# Mutating a minibinder against a MarR family regulator

The surface this binder covers is largely helical: a long stretch of leucines and aromatic side chains, bordered by charged and polar groups. It belongs to a MarR family winged helix-turn-helix transcriptional regulator from Pandoraea, and the binder is a 94-residue, four-helix miniprotein. All structures and binding outcomes here are computed, not measured.

Target: MRADDSAGVSAAQAGVLFYLLHHDDALVGEVGAALHLSPSSMTGLANRMVNAGLLARHADAVDGRATRLSVTAAGRKAITRAREVLAELNARLHADFSEAELTVVARWLGNLQTQFPTDE

Starting binder: SELIKRLLKLIKIYKKAYPDESPARAAVSGFLNALLAMAGDGEDVSFEDVMDLLNELRKIVKEAGLSEETTKVLMKMIDKSEELLKEQHEARNQ

Structure prediction before any mutation:
């Protein structure tokens, strides 16, 4: 069993942390929308992350019923670990492709963004 | 499909984790990371749904009118991603 499986950061939790790196103190609803999670799934995920000490929550100053999330010191350390685990898997993926081939894939992914607009 | 849109949204988030990588490498890393997120702890999406998503992507590639060489690269990317996803799914179930 890998050392981080029982106490590690899941890929979904990593996504929350990565989002908050660039959108610190975001509303729970904003994080959920960005990750395309149902409100109940996002609330559950946020609760688990707060209970694990990765995030802190506090009431929004304008709408006291709304909750904002920020990354704790432990959460920032977890970001580093998540990057390392994901980097190992990505190195395995990248190893099968030349830089030219990776560029072909990246261009295809960009074209998909045009075919399937994600902004509404 | 909604799963493709979700994948594309997640790629935007996950590629930002690697600001020092080239744009191409960051995009490909974002692709795999997004798939791992959807296949892992996603309470709204099953592993089988992600496998179906990969088949949807294969269909898009085959129907896009791309060169044989480009099609081969993209299919290889999807195949390798599926391999890694299956390995991670099986390891998690240990």

Each candidate mutates the reference, the best design so far. Mutated residues are always the binder's, and the partners they touch are the target's.

## 1. A17D

A17, in helix 1, packs against target F18, and its backbone hydrogen-bonds to R83. After A17D, is the binder predicted to attach better?

Result: No, about as before. Aspartate only grazes F18 and loses the R83 bond; it may be too short to use that nearby charge.

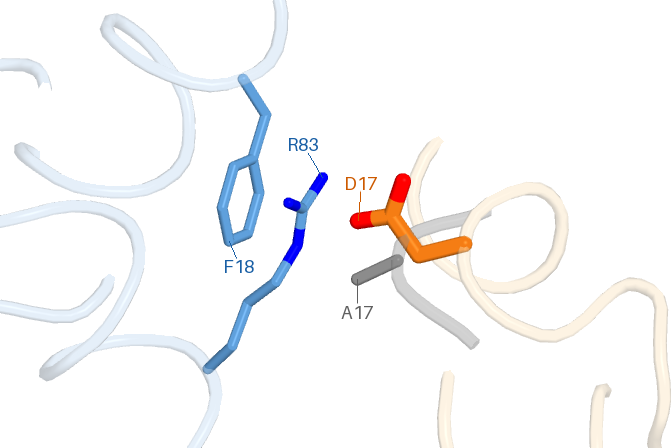
A17D beside target F18 and R83, with the old side chain gray, the new one orange and target residues blue. These views use one predicted model apiece and draw its polar contacts as dashes; the text goes by what most predictions agree on, which may be fewer bonds.

## 2. L10F

L10, in helix 1, rests on target L35. Is it correct that L10F outperforms the reference in predicted binding?

Result: Incorrect; they are on par. Phenylalanine rests on the same leucine, so its extra bulk finds no new partner.

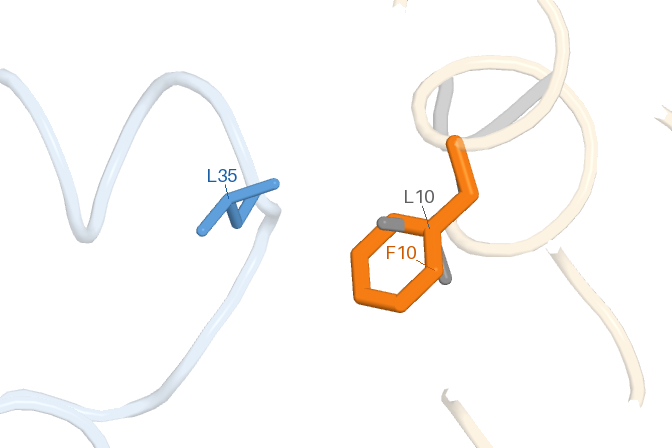
L10F beside target L35.

## 3. K76R

K76, in helix 4, touches target D96 and F97 and hydrogen-bonds to the D96 backbone. Does K76R disrupt the modelled association?

Result: No, it is unaffected. Arginine keeps the hydrogen bond and adds a salt bridge to E101, perhaps too exposed to matter.

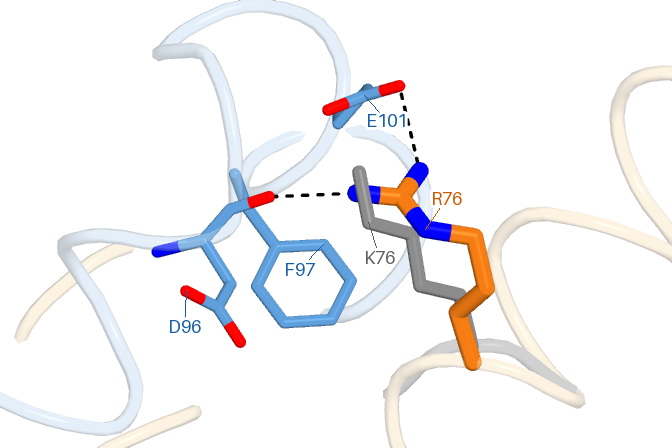
K76R with target D96, F97 and E101.

## 4. K16M, A24L, S29T, E43R

K16 touches target H22, A24 touches L102, S29 hydrogen-bonds to N90 and H94, and E43 pairs with R48. Is attachment expected to improve with these four mutations?

Result: No, it stays similar. L24 shifts to T103 and A106, T29 keeps the H94 bond, and R43 puts like charges together. Gains and losses may cancel.

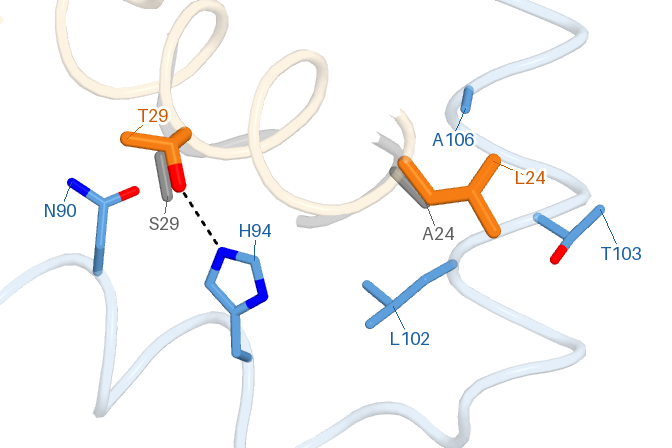
S29T and A24L with target N90, H94, L102, T103 and A106.

## 5. A24F, R25S, L57F, E87D

A24 and R25 touch target L102, and R25 also binds H94 and E99. L57 packs against W108, while E87 pairs with R92. Does this candidate outperform the reference in the model?

Result: No, performance is level. F24 reaches T103 and A106, F57 adds L112, and D87 keeps its pairing. S25 retains only the H94 bond, so the E99 salt bridge looks dispensable here.

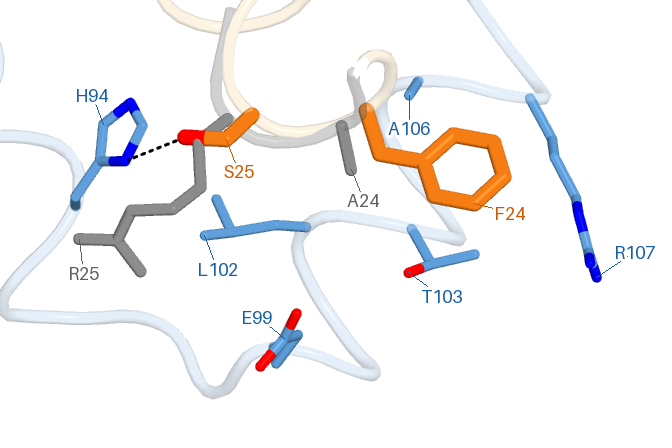
A24F and R25S with target H94, E99, L102, T103, A106 and R107.

## 6. N55K, L66Y, L74V, S81V

N55 and L66 have no steady partner, L74 packs against target V105 and W108, and S81 brushes L93. Do these mutations disrupt predicted association?

Result: No, it is unchanged. Y66 reaches W108 and N111, and V81 packs against L93, possibly offsetting the smaller V74's loss of V105.

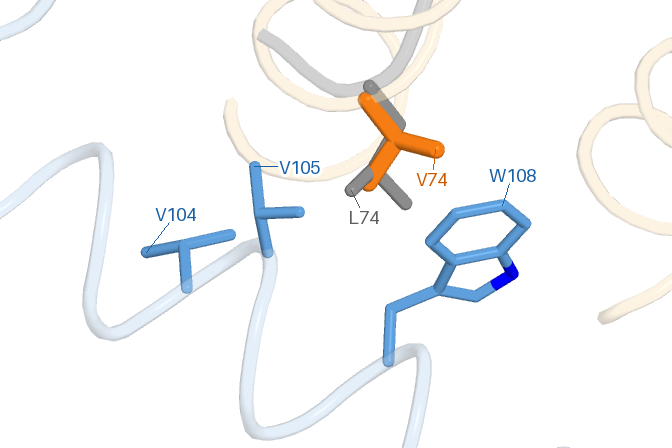
L74V with target V104, V105 and W108.

## 7. I4L, K16E, R25Y, V45L

I4 touches target F116, K16 touches H22, and R25 engages H94, E99 and L102; V45 has no lasting contact. Is this candidate predicted to attach better?

Result: No, much the same. L4 keeps F116, E16 only skims H22 and R83, and Y25 just packs against H94. Again, arginine seems optional at position 25.

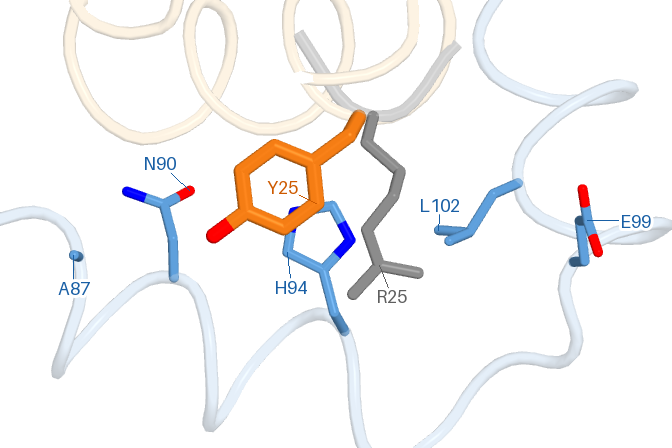
R25Y with target A87, N90, H94, E99 and L102.

## 8. S29E

S29, in helix 2, hydrogen-bonds to target N90 and H94. Is it correct that S29E beats the reference in computed binding?

Result: Incorrect; they are comparable. Glutamate packs against both and still bonds to H94, but binder R25 and N33 lose hydrogen bonds, suggesting a reshuffle without net gain.

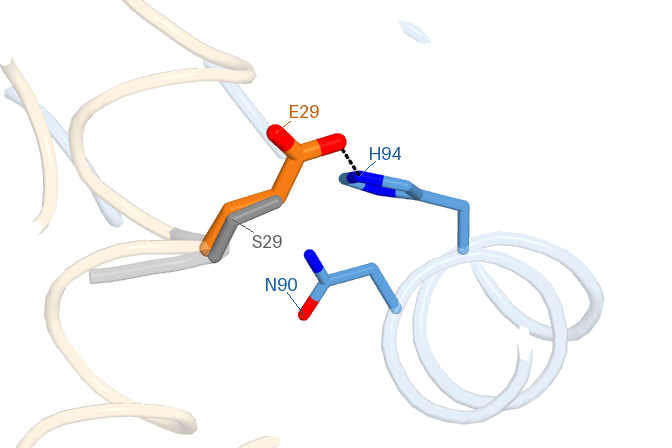
S29E with target N90 and H94.

## 9. L8R, I11L, I78K, K80L

L8 packs against target L112, Q113 and T118, while K80 touches L93 and pairs with D96. I11 grazes L109, and I78 grazes W108. Do these mutations disrupt the modelled association?

Result: Yes, severely, and the binder shifts position. R8 only skims F116, P117 and T118, and the other three have no steady contact. Putting charge on a hydrophobic patch and losing the D96 pairing are both plausible causes.

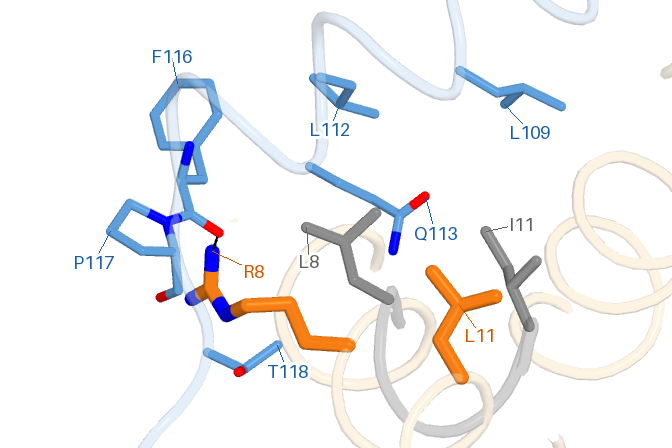
L8R and I11L with target L109, L112, Q113, F116, P117 and T118.

## 10. E21K

E21, in a loop, lightly touches target H94. After E21K, is better attachment expected?

Result: No, about as before. Lysine finds no steady partner, so the reversed charge probably faces solvent.

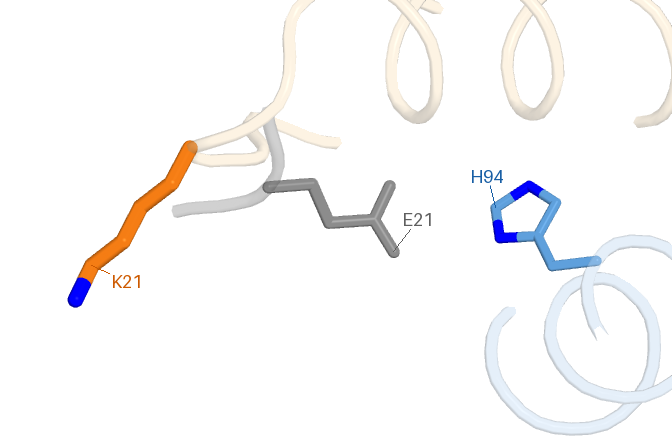
E21K near target H94.

## 11. Y18H

Binder Y18, in the same loop, brushes target R83, L86, A87 and N90. Does Y18H outperform the reference in predicted binding?

Result: No, it underperforms. Histidine makes no lasting contact, while binder I13 loses target L35 and binder Y14 loses its hydrogen bonds. The larger tyrosine may help seat helix 1.

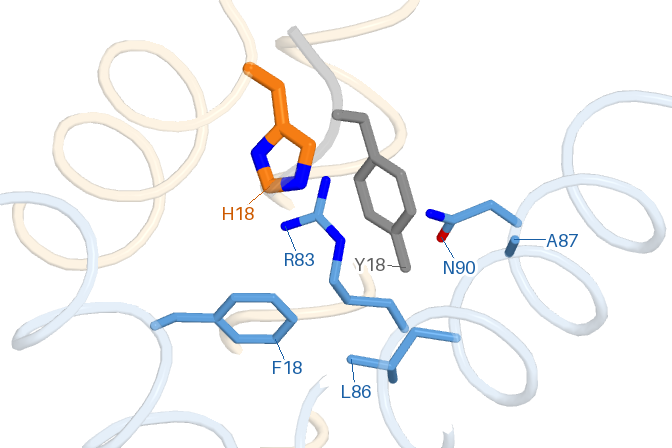
Y18H with target F18, R83, L86, A87 and N90.

## 12. S1R, S29Y, M77I, Q88D

S1 grazes target F116, S29 bonds to N90 and H94, M77 sits among L93, F97 and V105, and Q88 touches L89. Is association disrupted in the model?

Result: No, it is unaffected. R1 packs against F116, Y29 gives up the hydrogen bonds, and D88 loses contact. I77 keeps methionine's partners, suggesting another hydrophobic shape can serve there.

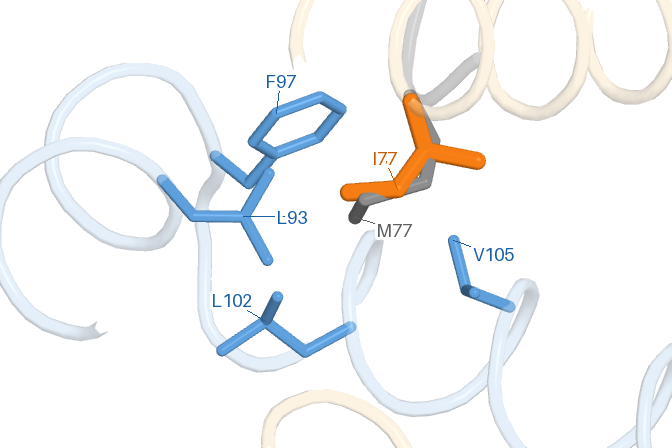
M77I with target L93, F97, L102 and V105.

## 13. A91W

A91, late in helix 4, just reaches target R2. Is A91W predicted to attach better?

Result: No, about equally well. Tryptophan packs against M1 and R2, but a probably mobile chain end offers little grip.

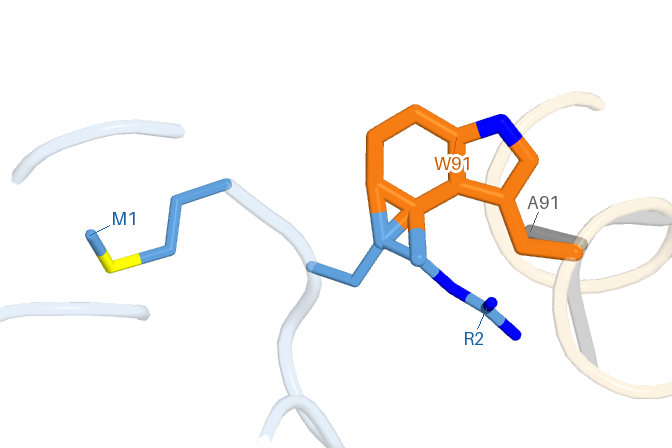
A91W with target M1 and R2.

## 14. I60V

I60, in helix 3, packs against target F116. Is it correct that I60V outperforms the reference in modelled binding?

Result: Incorrect; it is on par. Valine still reaches F116, so the missing carbon seems unimportant.

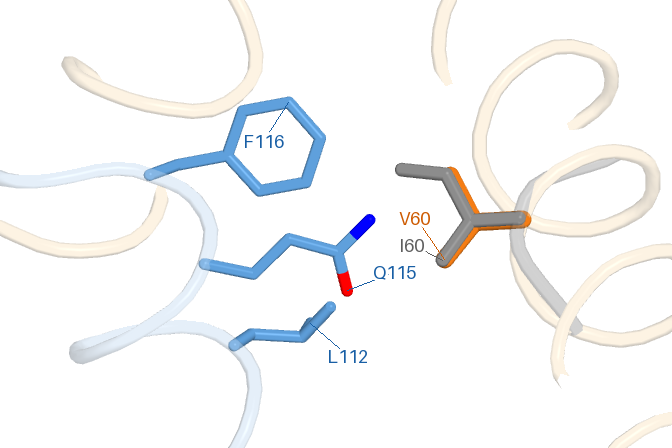
I60V with target L112, Q115 and F116.

## 15. A17E

The reference still has A17, touching target F18 and bonding through its backbone to R83. Does A17E disrupt predicted association?

Result: No, it promotes it, and this candidate becomes the reference. Glutamate keeps F18, hydrogen-bonds to H22 and forms a salt bridge with R83. One carbon longer than aspartate, it apparently has the reach to put its charge to use.

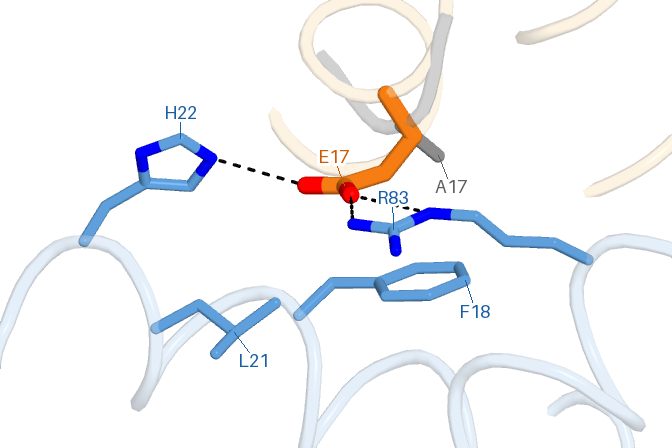
A17E with target F18, L21, H22 and R83.

## 16. I13D, E17Y, D44S, M77L

I13 packs against target A34 and L35, and E17 binds F18, H22 and R83. D44 hydrogen-bonds to S38 and S41, and M77 touches L93, F97 and V105. Is attachment expected to improve?

Result: No, it weakens. D13 trades hydrophobic packing for a bond to H36, Y17 keeps only F18, and S44 scarcely reaches S41. L77 adds W108, so the other mutations are likelier causes, though none is isolated.

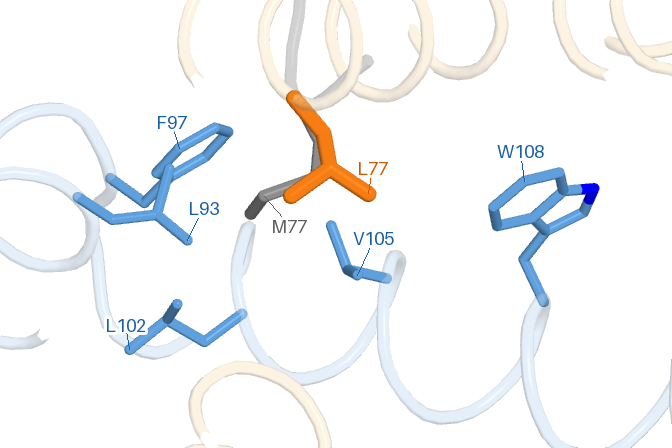
M77L with target L93, F97, L102, V105 and W108.

## 17. L10I, D41E, L74F, Q88F

In the current reference, L10 touches target L35, D41 engages A12 and R48, L74 touches V104, V105 and W108, and Q88 touches L89. Does this candidate outperform it in predicted binding?

Result: No, it underperforms. I10 loosens from L35 and F74 loses V104, although E41 adds S10 and F88 adds V85. Poorer hydrophobic fit is possible, but the contacts give no clear explanation.

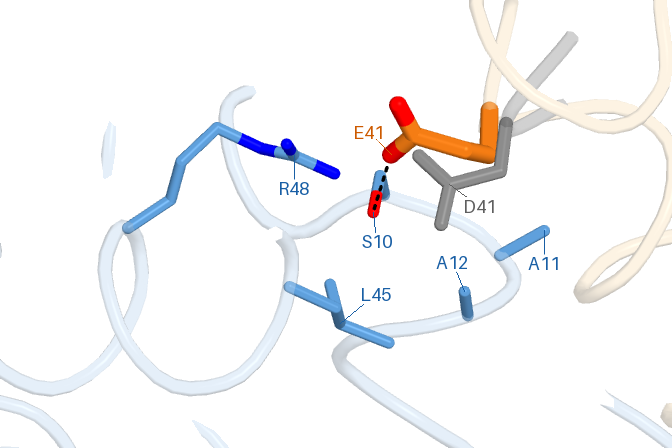
D41E with target S10, A11, A12, L45 and R48.

## 18. Y14F, L32F, K62R, L74I

Y14 packs against target G15, F18 and L86 and hydrogen-bonds to the A11 and G15 backbone. L32 touches L89 and L93, K62 has no steady partner, and L74 touches V104, V105 and W108. Do these mutations disrupt the computed association?

Result: No, they promote it, and all four join the reference. F14 gives up the hydrogen bonds and packs against A14, G15 and F18. F32 keeps leucine's partners, I74 keeps only W108, and R62 stays clear. The phenylalanines may fit these nonpolar patches more snugly, but no single mutation can take the credit.

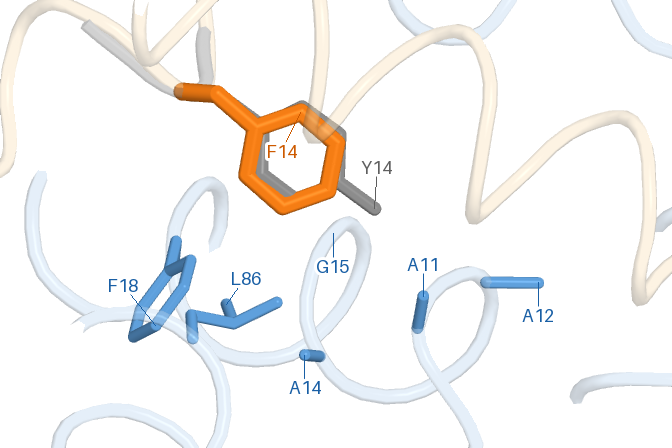
Y14F with target A11, A12, A14, G15, F18 and L86.

## 19. L8V, S29V, F31I, L36V

L8 touches target L112, Q113 and T118, S29 bonds to N90 and H94, F31 rests on L109, and L36 on A11. Is this candidate predicted to attach better?

Result: No, far less well. V8 loses L112, V29 loses the hydrogen bonds, I31 keeps L109, and V36 moves to L86. Candidate 12 tolerated losing those bonds, so shrunken hydrophobic side chains seem likelier culprits. Beta-branched residues can also destabilize helices.

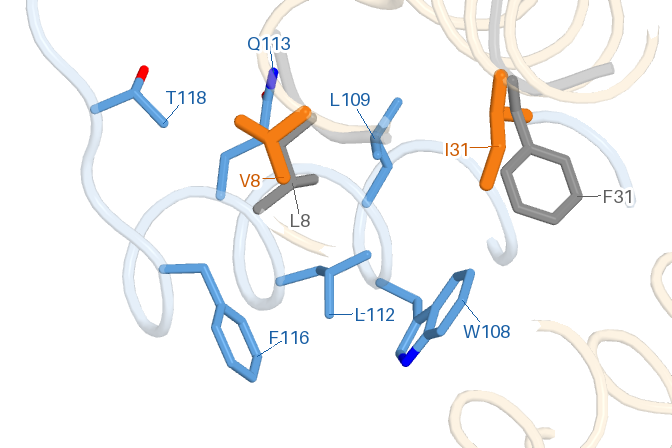
L8V and F31I with target W108, L109, L112, Q113, F116 and T118.

## What this target wants

The best design is candidate 18, carrying Y14F, A17E, L32F, K62R and L74I. It is predicted to bind better than the start, with a confidently modelled interface.

Final binder: SELIKRLLKLIKIFKKEYPDESPARAAVSGFFNALLAMAGDGEDVSFEDVMDLLNELRKIVREAGLSEETTKVIMKMIDKSEELLKEQHEARNQ

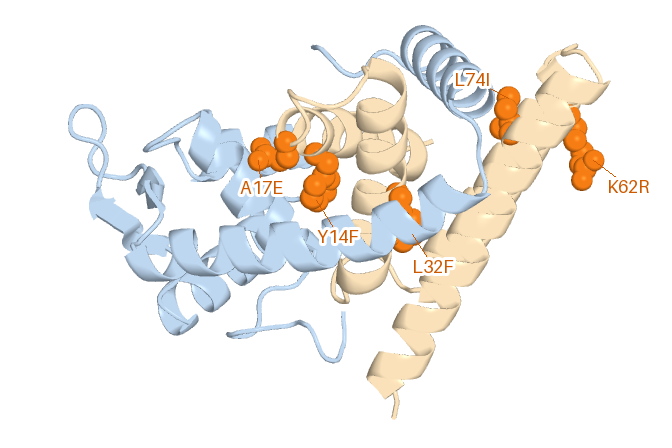
The final complex, with the target pale blue, the binder pale orange and side chains that differ from the start as orange spheres.

The predictions favor hydrophobic coverage along the target's helices. Binder F32 and M77 cover target L93 and its neighbors, F31 covers L109, and L57, V61 and I74 meet W108. In helix 1, I13 and F14 cover target L35 and F18. Leucine looks worth keeping at binder position 8, against target L112: both replacements appeared in candidates predicted to bind far worse, though always alongside other mutations.

The clearest single-mutation evidence favors glutamate at binder position 17, long enough to reach target H22 and R83, and tyrosine over histidine at 18. Binder positions 21, 24, 25, 76 and 91 tolerate the changes tried without a predicted gain.

More tentatively, the predictions favor avoiding charge at binder positions 8 and 13, keeping the K80 and D44 polar contacts, and not shrinking several hydrophobic interface residues at once.